The target is a head-tail adaptor protein from Lachnospiraceae.

Target sequence: MRAIPKSFLIHEAILLQEVPGEWGAESLEIIAELKRIRIEPSSKLVRDKNNVEWQLLAVMFFDCRNSSPRDFEFKEDQIVDFHGLKHRIVSIEPLYDNKKLHHCEIGMVRYAGKSDNQNRQGGRGGEHQNGWR

Starting binder, an 81-residue minibinder: GRRRRLRRLLRALQEAMRPEHERARREGDREALLRIVDRMAFRLWINVQFYGDDDDADFLSPDDDDEEARAARAAVAEYLR

A model of the two together, with the target as the first chain:
């Protein structure tokens, strides 16, 4: 099965993780620069590893051959900064071609730091309105 | 056949995007219309490659990746005409 064509992989983003900061505050550390990815709006309902239900804001498509960085594993609770809007990864769906990983579909919701806990169920979809390509 | 299956898939994709498509047409929002074509083309490609049978794959299987993406975009543009 062919990789996702590069002409569909038109987006870039910054991958971050939460780390302890001063005075118990969380700060964000850059893990990777994601290139040749595709981010699509979504309103799908998914459940995370703690059985908490989320309404997705977006899904990121990451192709194992054409996206960068290669040989990369995503984890729940990582942060994706796309056009200045931060998203939290809440689901990771691997898709295989004959037992070989082909691409991942990464479910994301809005990230708002400490206040995210107040909105875990039924997250808001309105912050997608920046009109990206 | 293959034409009927493709048209059913395109109809389903259009239905999924109908509110945005109708708004963009009503308001003359050219950027939104282009985004809709691109999104439908991407979804068409994914559906044919992962969930279609061999006959569907032949429709979108030019010799290189850029040709497949162009074929998917062209099919969507023709359908939406």
């Amino acid at each position: 099965m062919r990789a996702i064509p590069k002409s569909f992989l038109i987006h870039e983003a910054i991958l971050l993780q939460e780390v302890p900061g001063e005075w118990g505050a969380e700060s964000l550390e850059i893990i990777a620069e994601l290139k040749r990815i595709r981010i699509e709006p979504s309103s799908k309902l998914v459940r995370d590893k703690n059985n908490v239900e989320w309404q997705l804001l977006a899904v990121m498509f990451f192709d194992c051959r054409n996206s960068s960085p290669r040989d990369f594993e995503f984890k729940e609770d990582q942060i994706v900064d796309f056009h200045g809007l931060k998203h939290r990864i809440v689901s990771i769906e691997p898709l295989y071609d004959n037992k070989k990983l082909h691409h991942c579909e990464i479910g994301m919701v809005r990230y708002a730091g400490k206040s995210d806990n107040q909105n875990r169920q039924g997250g808001r979809g309105g912050e997608h309105q920046n009109g990206w390509r | 056949g293959r034409r009927r299956r493709l048209r059913r898939l395109l109809r389903a994709l259009q239905e999924a995007m109908r509110p945005e498509h109708e708004r963009a047409r009503r308001e003359g929002d050219r950027e939104a219309l282009l985004r809709i074509v691109d999104r439908m083309a991407f979804r068409l490609w994914i559906n044919v490659q992962f969930y279609g049978d061999d006959d569907d794959a032949d429709f979108l299987s030019p010799d290189d990746d850029d040709e497949e993406a162009r074929a998917a975009r062209a099919a969507v543009a023709e359908y939406l005409r």

The site combines the target's N-terminal stretch, from Met1 to Ile10, with strand residues including Arg38, Glu40, Phe61, Leu95 and His103. The binder faces it with helices 2 and 4 and an intervening loop. All structures and effects described here are computed predictions, untested by experiment. Every replacement is in the binder, and each round is made from, and compared with, the best design so far.

What does R39K/E68K/A69S/R73L do? Binder Arg39 rests on target Pro41, Glu68 forms a salt bridge with target Arg2, and Ala69 and Arg73 touch target Phe8, with Arg73 also hydrogen-bonding to the Ser7 backbone.

The modelled interface deteriorates. Ser69 gains a hydrogen bond to target Ser7, but Lys39 only grazes the target, and Lys68 and Leu73 make no lasting contact. The lost polar pairings may matter, though no single replacement can be blamed.

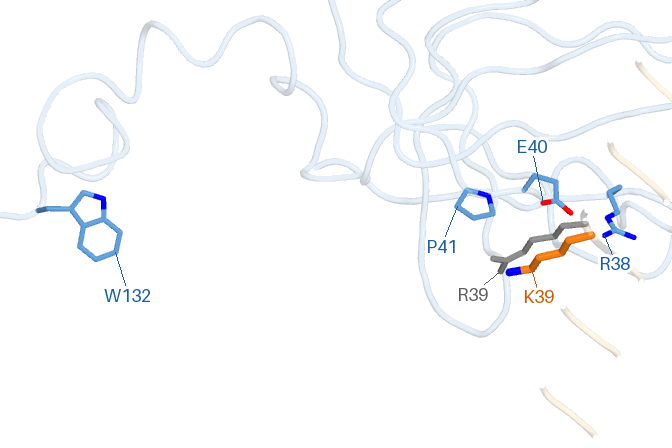
R39K near target Arg38, Glu40 and Pro41, with the old side chain gray, the new one orange and target residues blue. In every panel, a dashed line is a polar contact in that particular model; the text follows the consensus of the predictions, so the two can differ.

How does A69L fare on its own? The alanine, in helix 4, lies against target Phe8.

Leucine is predicted to diminish binding. It finds no stable contact, and binder Asp65 and Arg73 lose their holds on target Pro5 and the Ser7 backbone. The extra bulk probably pushes the helix away.

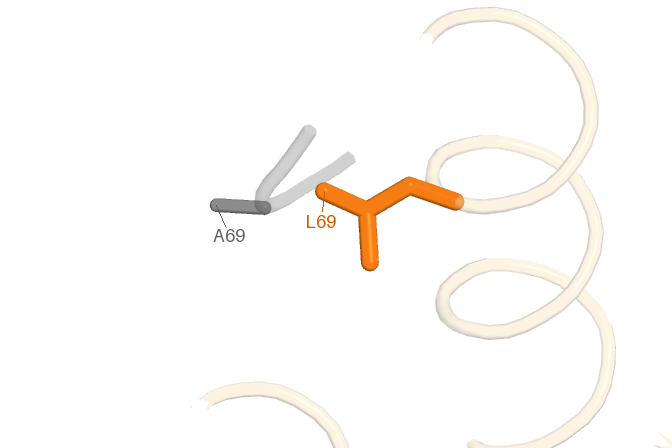
A69L, with the old binder overlaid on the new pose and no target residue near enough to draw.

What follows from I46Q in helix 2, where isoleucine touches target Ile4?

Predicted binding is essentially unchanged, so isoleucine stays. Gln46 hydrogen-bonds to target Glu105, which may offset the lost hydrophobic contact.

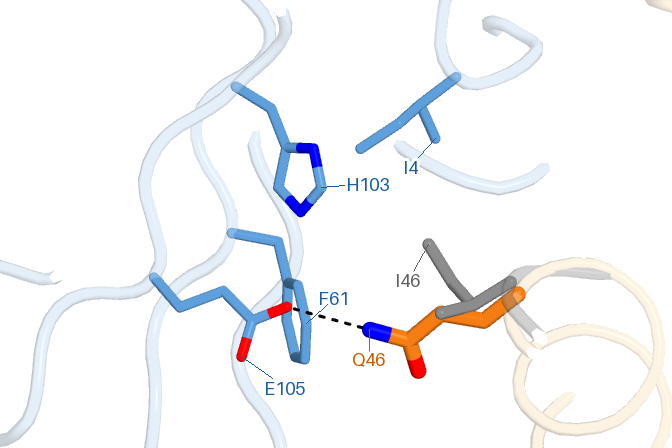
I46Q with target Ile4, Phe61, His103 and Glu105.

What about D66E in helix 4, where aspartate just brushes target Ser7?

The modelled interface improves, and Glu66 is carried forward. It hydrogen-bonds to target Ser7 and to the backbone of Lys6 and Ser7. An extra methylene likely brings the carboxylate within reach of the backbone NH groups at the start of this target helix. Binder Phe50 and Tyr51 also pick up target Tyr96 and Glu105, respectively.

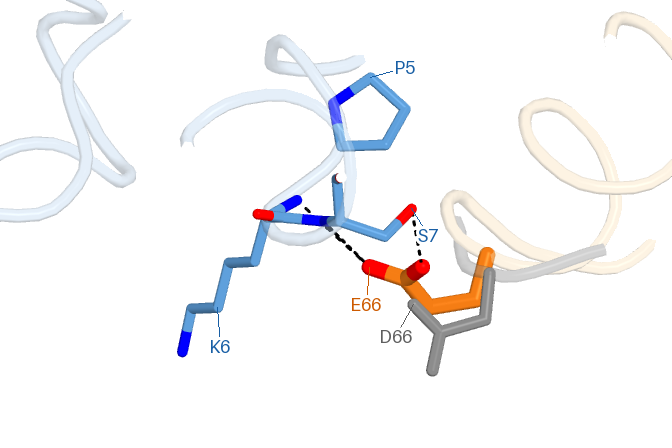
D66E with target Pro5, Lys6 and Ser7.

How does the design respond to R39Y/R43Q/Y51D/A69D? Both binder arginines form salt bridges with target Glu40, Tyr51 hydrogen-bonds to target Glu105, and Ala69 sits against target Pro5 and Phe8.

Predicted binding falls sharply, leaving no reliable binding arrangement. Removing both salt bridges while placing acids near a glutamate and a nonpolar patch could explain this, but the effects cannot be separated.

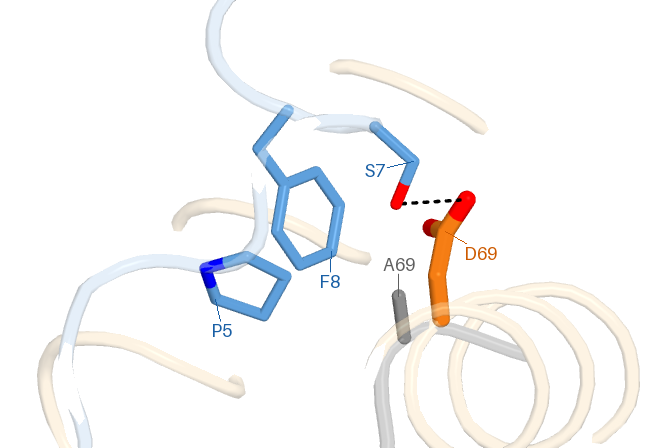
A69D with target Pro5, Ser7 and Phe8.

Where does F42S/S61F/E68D/R73K lead? Binder Phe42 nestles among target Phe8, Arg38, Glu40 and Phe61, while loop residue Ser61 has no regular partner. Glu68 pairs with target Arg2, and Arg73 engages target Ser7 and Phe8.

The modelled interface deteriorates severely, and the binder cannot be placed with confidence. Losing the central aromatic ring is a plausible cause, although the other replacements may contribute.

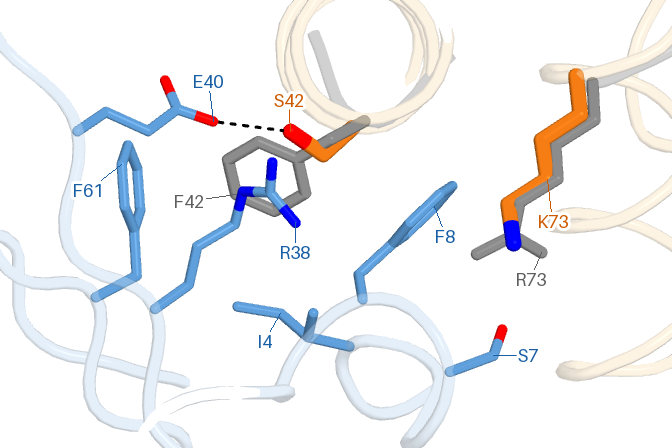
F42S and R73K with target Ile4, Ser7, Phe8, Arg38, Glu40 and Phe61.

What is the effect of A69I, at the alanine that meets target Pro5 and Phe8?

It is predicted to diminish binding. Ile69 keeps those contacts and adds target Ser7, yet binder Trp45, Ile46 and Phe50 lose target Ala3, Phe61 and Tyr96, respectively. A larger group here seems to disturb how helix 2 sits.

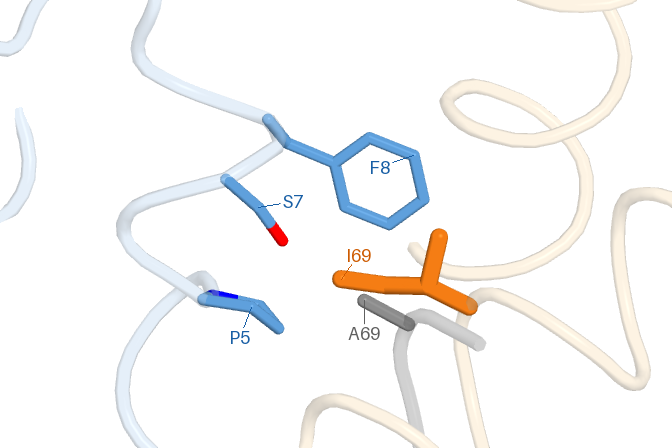
A69I with target Pro5, Ser7 and Phe8.

What happens with R43Y in helix 2, where arginine pairs with target Glu40?

The modelled interface holds about level, and the replacement is not adopted. Tyr43 lies against target Glu40 and Phe61, and binder Gln49 reaches target Met1, while Phe42, Ile46 and Phe50 give up some contacts. New packing apparently balances the losses.

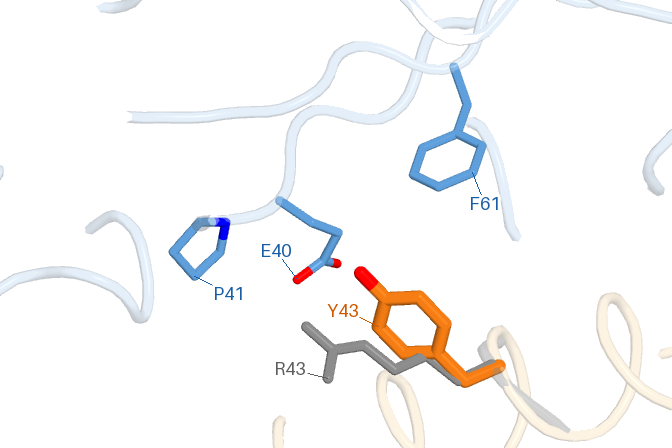
R43Y with target Glu40, Pro41 and Phe61.

And E68Q in helix 4, where glutamate leans on target Arg2 and forms a salt bridge with it?

Predicted binding hardly moves, so glutamate remains. Gln68 only skims target Arg2, and the binder's contacts with target Tyr96 and Glu105 lapse. The salt bridge appears to contribute little overall.

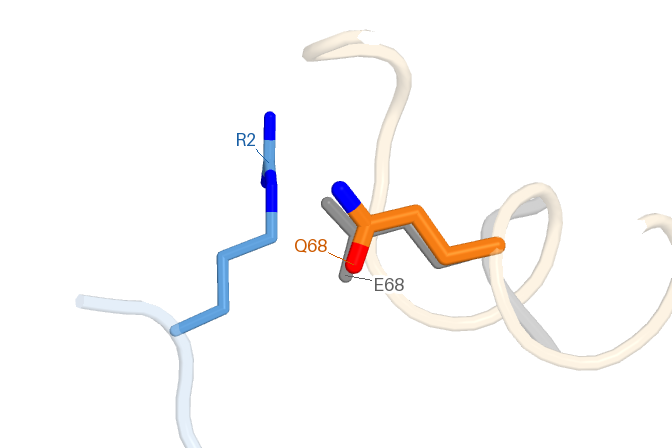
E68Q with target Arg2.

What comes of E66R, at the glutamate hydrogen-bonded to target Lys6 and Ser7?

This is predicted to diminish binding greatly. Arg66 finds no lasting partner, the binder shifts, and its Pro62 and Asp65 let go of target Arg2, with Asp65 also leaving Pro5. Arginine's side chain cannot accept hydrogen bonds from backbone NH groups, and its positive charge probably suits a helix start poorly.

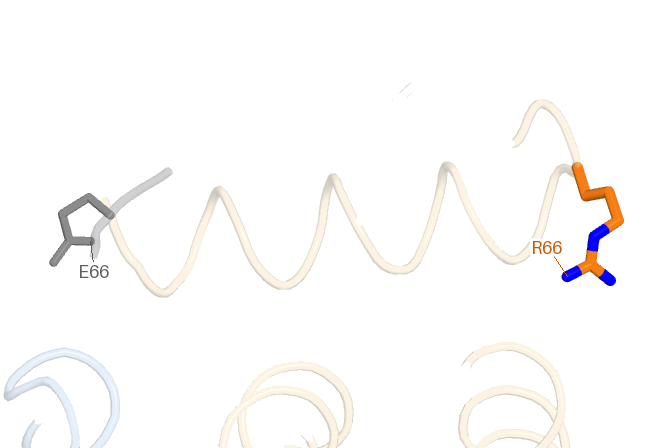
E66R, with the old binder overlaid on the new pose and no target residue within drawing range.

How does A69M compare with the alanine resting on target Pro5 and Phe8?

The modelled interface deteriorates. Met69 touches target Ser7 and Phe8 but not Pro5. Binder Arg43 gains target Phe61, while Ile46, Phe50 and Tyr51 each lose contact with a partner. Like leucine and isoleucine, flexible methionine seems too large here.

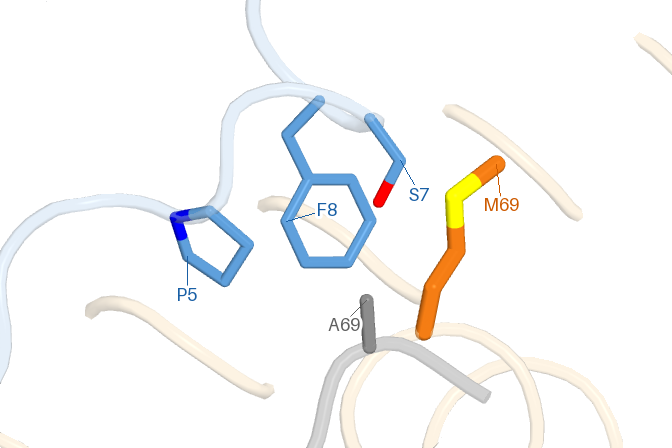
A69M with target Pro5, Ser7 and Phe8.

What results from A41L/I46T/D63E/R73E? Binder Ala41 touches target Phe8, Ile46 meets target Ile4 and Phe61, and loop residue Asp63 grazes target Arg2. Arg73 holds target Ser7 and Phe8.

Predicted binding drops steeply, and no dependable placement emerges. Crowding at position 41 and charge reversal at position 73 are possible causes, but neither is tested alone.

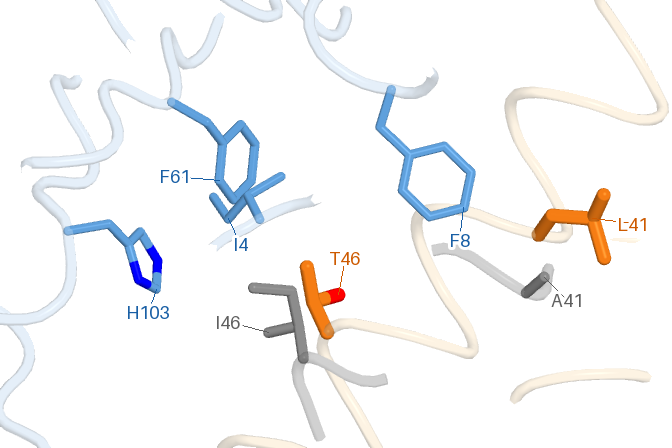
I46T and A41L with target Ile4, Phe8, Phe61 and His103.

What does Q14E/R43Y/F50M/D65P bring? Binder Gln14, in helix 1, has no regular target contact, and Arg43 pairs with target Glu40. Phe50 lies among target Met1, Leu95, Tyr96, His102 and His103, and Asp65 touches target Arg2 and Pro5.

Together these are predicted to boost binding, and all are kept. Glu14 remains free of the target, Tyr43 meets target Glu40 and Phe61, Met50 retains the ring's partners except Tyr96, and Pro65 keeps the aspartate's. Methionine may fit its hollow more easily, but the contacts do not explain the gain, and R43Y alone made little difference earlier.

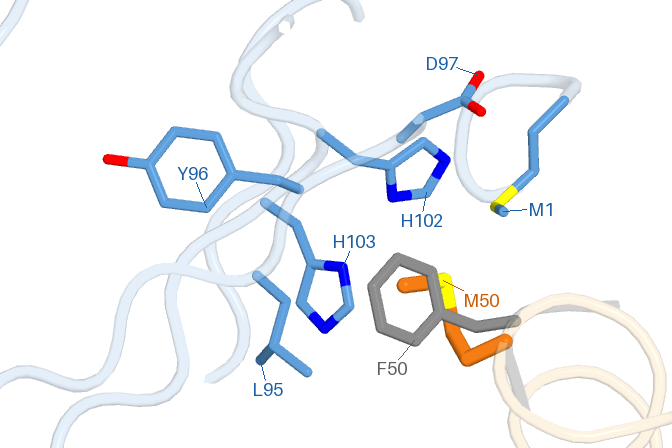
F50M with target Met1, Leu95, Tyr96, Asp97, His102 and His103.

What happens on reversing one of these with P65D, where proline touches target Arg2 and Pro5?

The modelled interface is much the same, and proline stays. Asp65 keeps target Pro5 and forms a salt bridge with Arg2. Either residue seems to serve, so proline is unlikely to account for the previous gain.

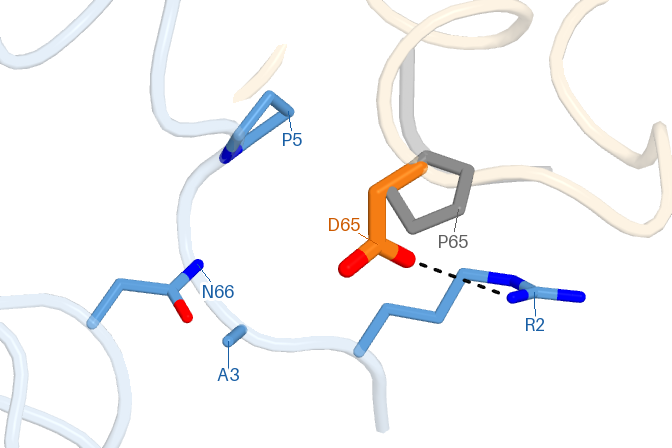
P65D with target Arg2, Ala3, Pro5 and Asn66.

How does E68Q behave in this background, where glutamate still pairs with target Arg2?

This time the modelled interface improves, and Gln68 is retained. It makes only glancing contact with target Arg2, but binder Asp63 takes over the salt bridge and Glu66 settles against target Pro5. Freeing the arginine for another partner may help, and the earlier neutral result suggests that this depends on the surrounding sequence.

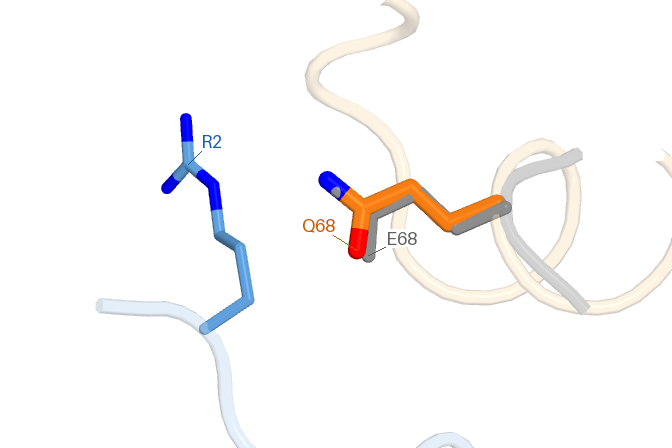
E68Q with target Arg2.

What is the outcome of R39K/A41K/F42L/E66N? Binder Arg39 engages target Glu40 and Pro41, Ala41 touches target Phe8, and Phe42 meets target Phe8, Arg38 and Phe61. Glu66 holds target Pro5, Lys6 and Ser7.

The combination is predicted to diminish binding drastically, with no trustworthy complex. It alters the packing around target Phe8 and shortens the hydrogen-bonding side chain at position 66, so several causes are possible.

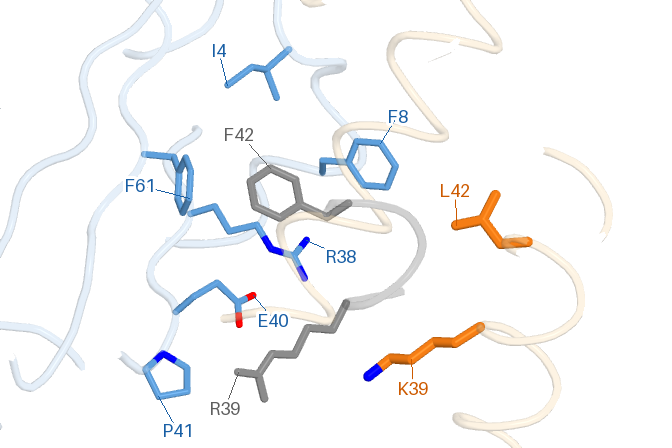
F42L and R39K, overlaid on the earlier design's pose, with target Ile4, Phe8, Arg38, Glu40, Pro41 and Phe61.

What does E66T do, where glutamate rests on target Pro5 and hydrogen-bonds to Lys6 and Ser7?

The modelled interface deteriorates. Thr66 has no persistent target contact, although binder Tyr43 regains target Phe61. Threonine is uncharged and, like the original aspartate, probably too short to reach the backbone.

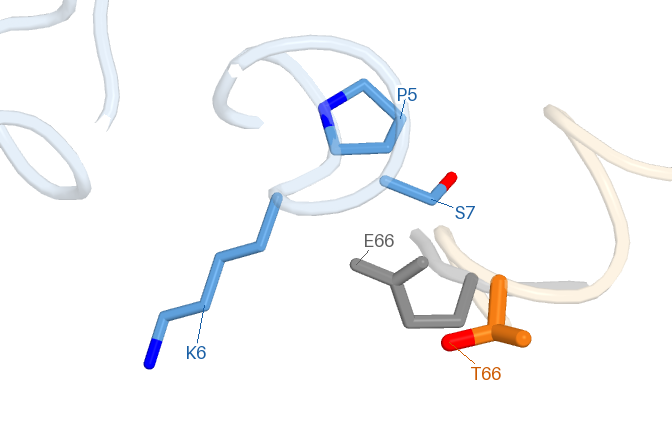
E66T with target Pro5, Lys6 and Ser7.

The best design overall carries Q14E/R43Y/F50M/D65P/D66E/E68Q. Its modelled interface is confidently placed and greatly improved over the start.

Final sequence: GRRRRLRRLLRALEEAMRPEHERARREGDREALLRIVDRMAFYLWINVQMYGDDDDADFLSPDDPEEQARAARAAVAEYLR

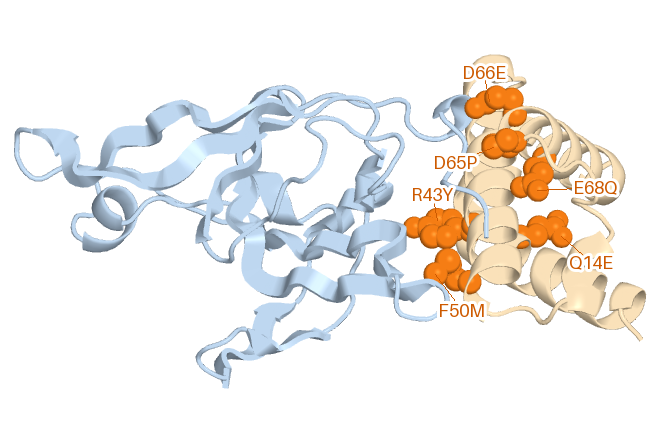
The final complex, with the target pale blue, the binder pale orange and side chains that differ from the start as orange spheres.

The predictions favor a binder with a hydrophobic helix 2 face: Phe42 against target Phe8 and Phe61, Trp45 along target Arg2 to Pro5 and Phe8, and Met50 near target Met1, Leu95, His102 and His103. Beside it, binder Asp38 and Arg39 complement target Arg38 and Glu40. These roles rest on modelled contacts, since none of these positions is varied alone.

The clearest preferences are in helix 4. Position 66 favors glutamate, long enough to accept hydrogen bonds at target Lys6 and Ser7, and position 69 favors a small alanine against target Pro5 and Phe8. Binder Arg73 adds hydrogen bonds to target Ser7, and in the final background a neutral Gln68 leaves target Arg2 to binder Asp63. Positions 43, 46 and 65 tolerate the alternatives tried singly. The predictions argue against bulk at position 69, a short or positive side chain at position 66, and combinations that disturb several contacts around target Phe8 at once.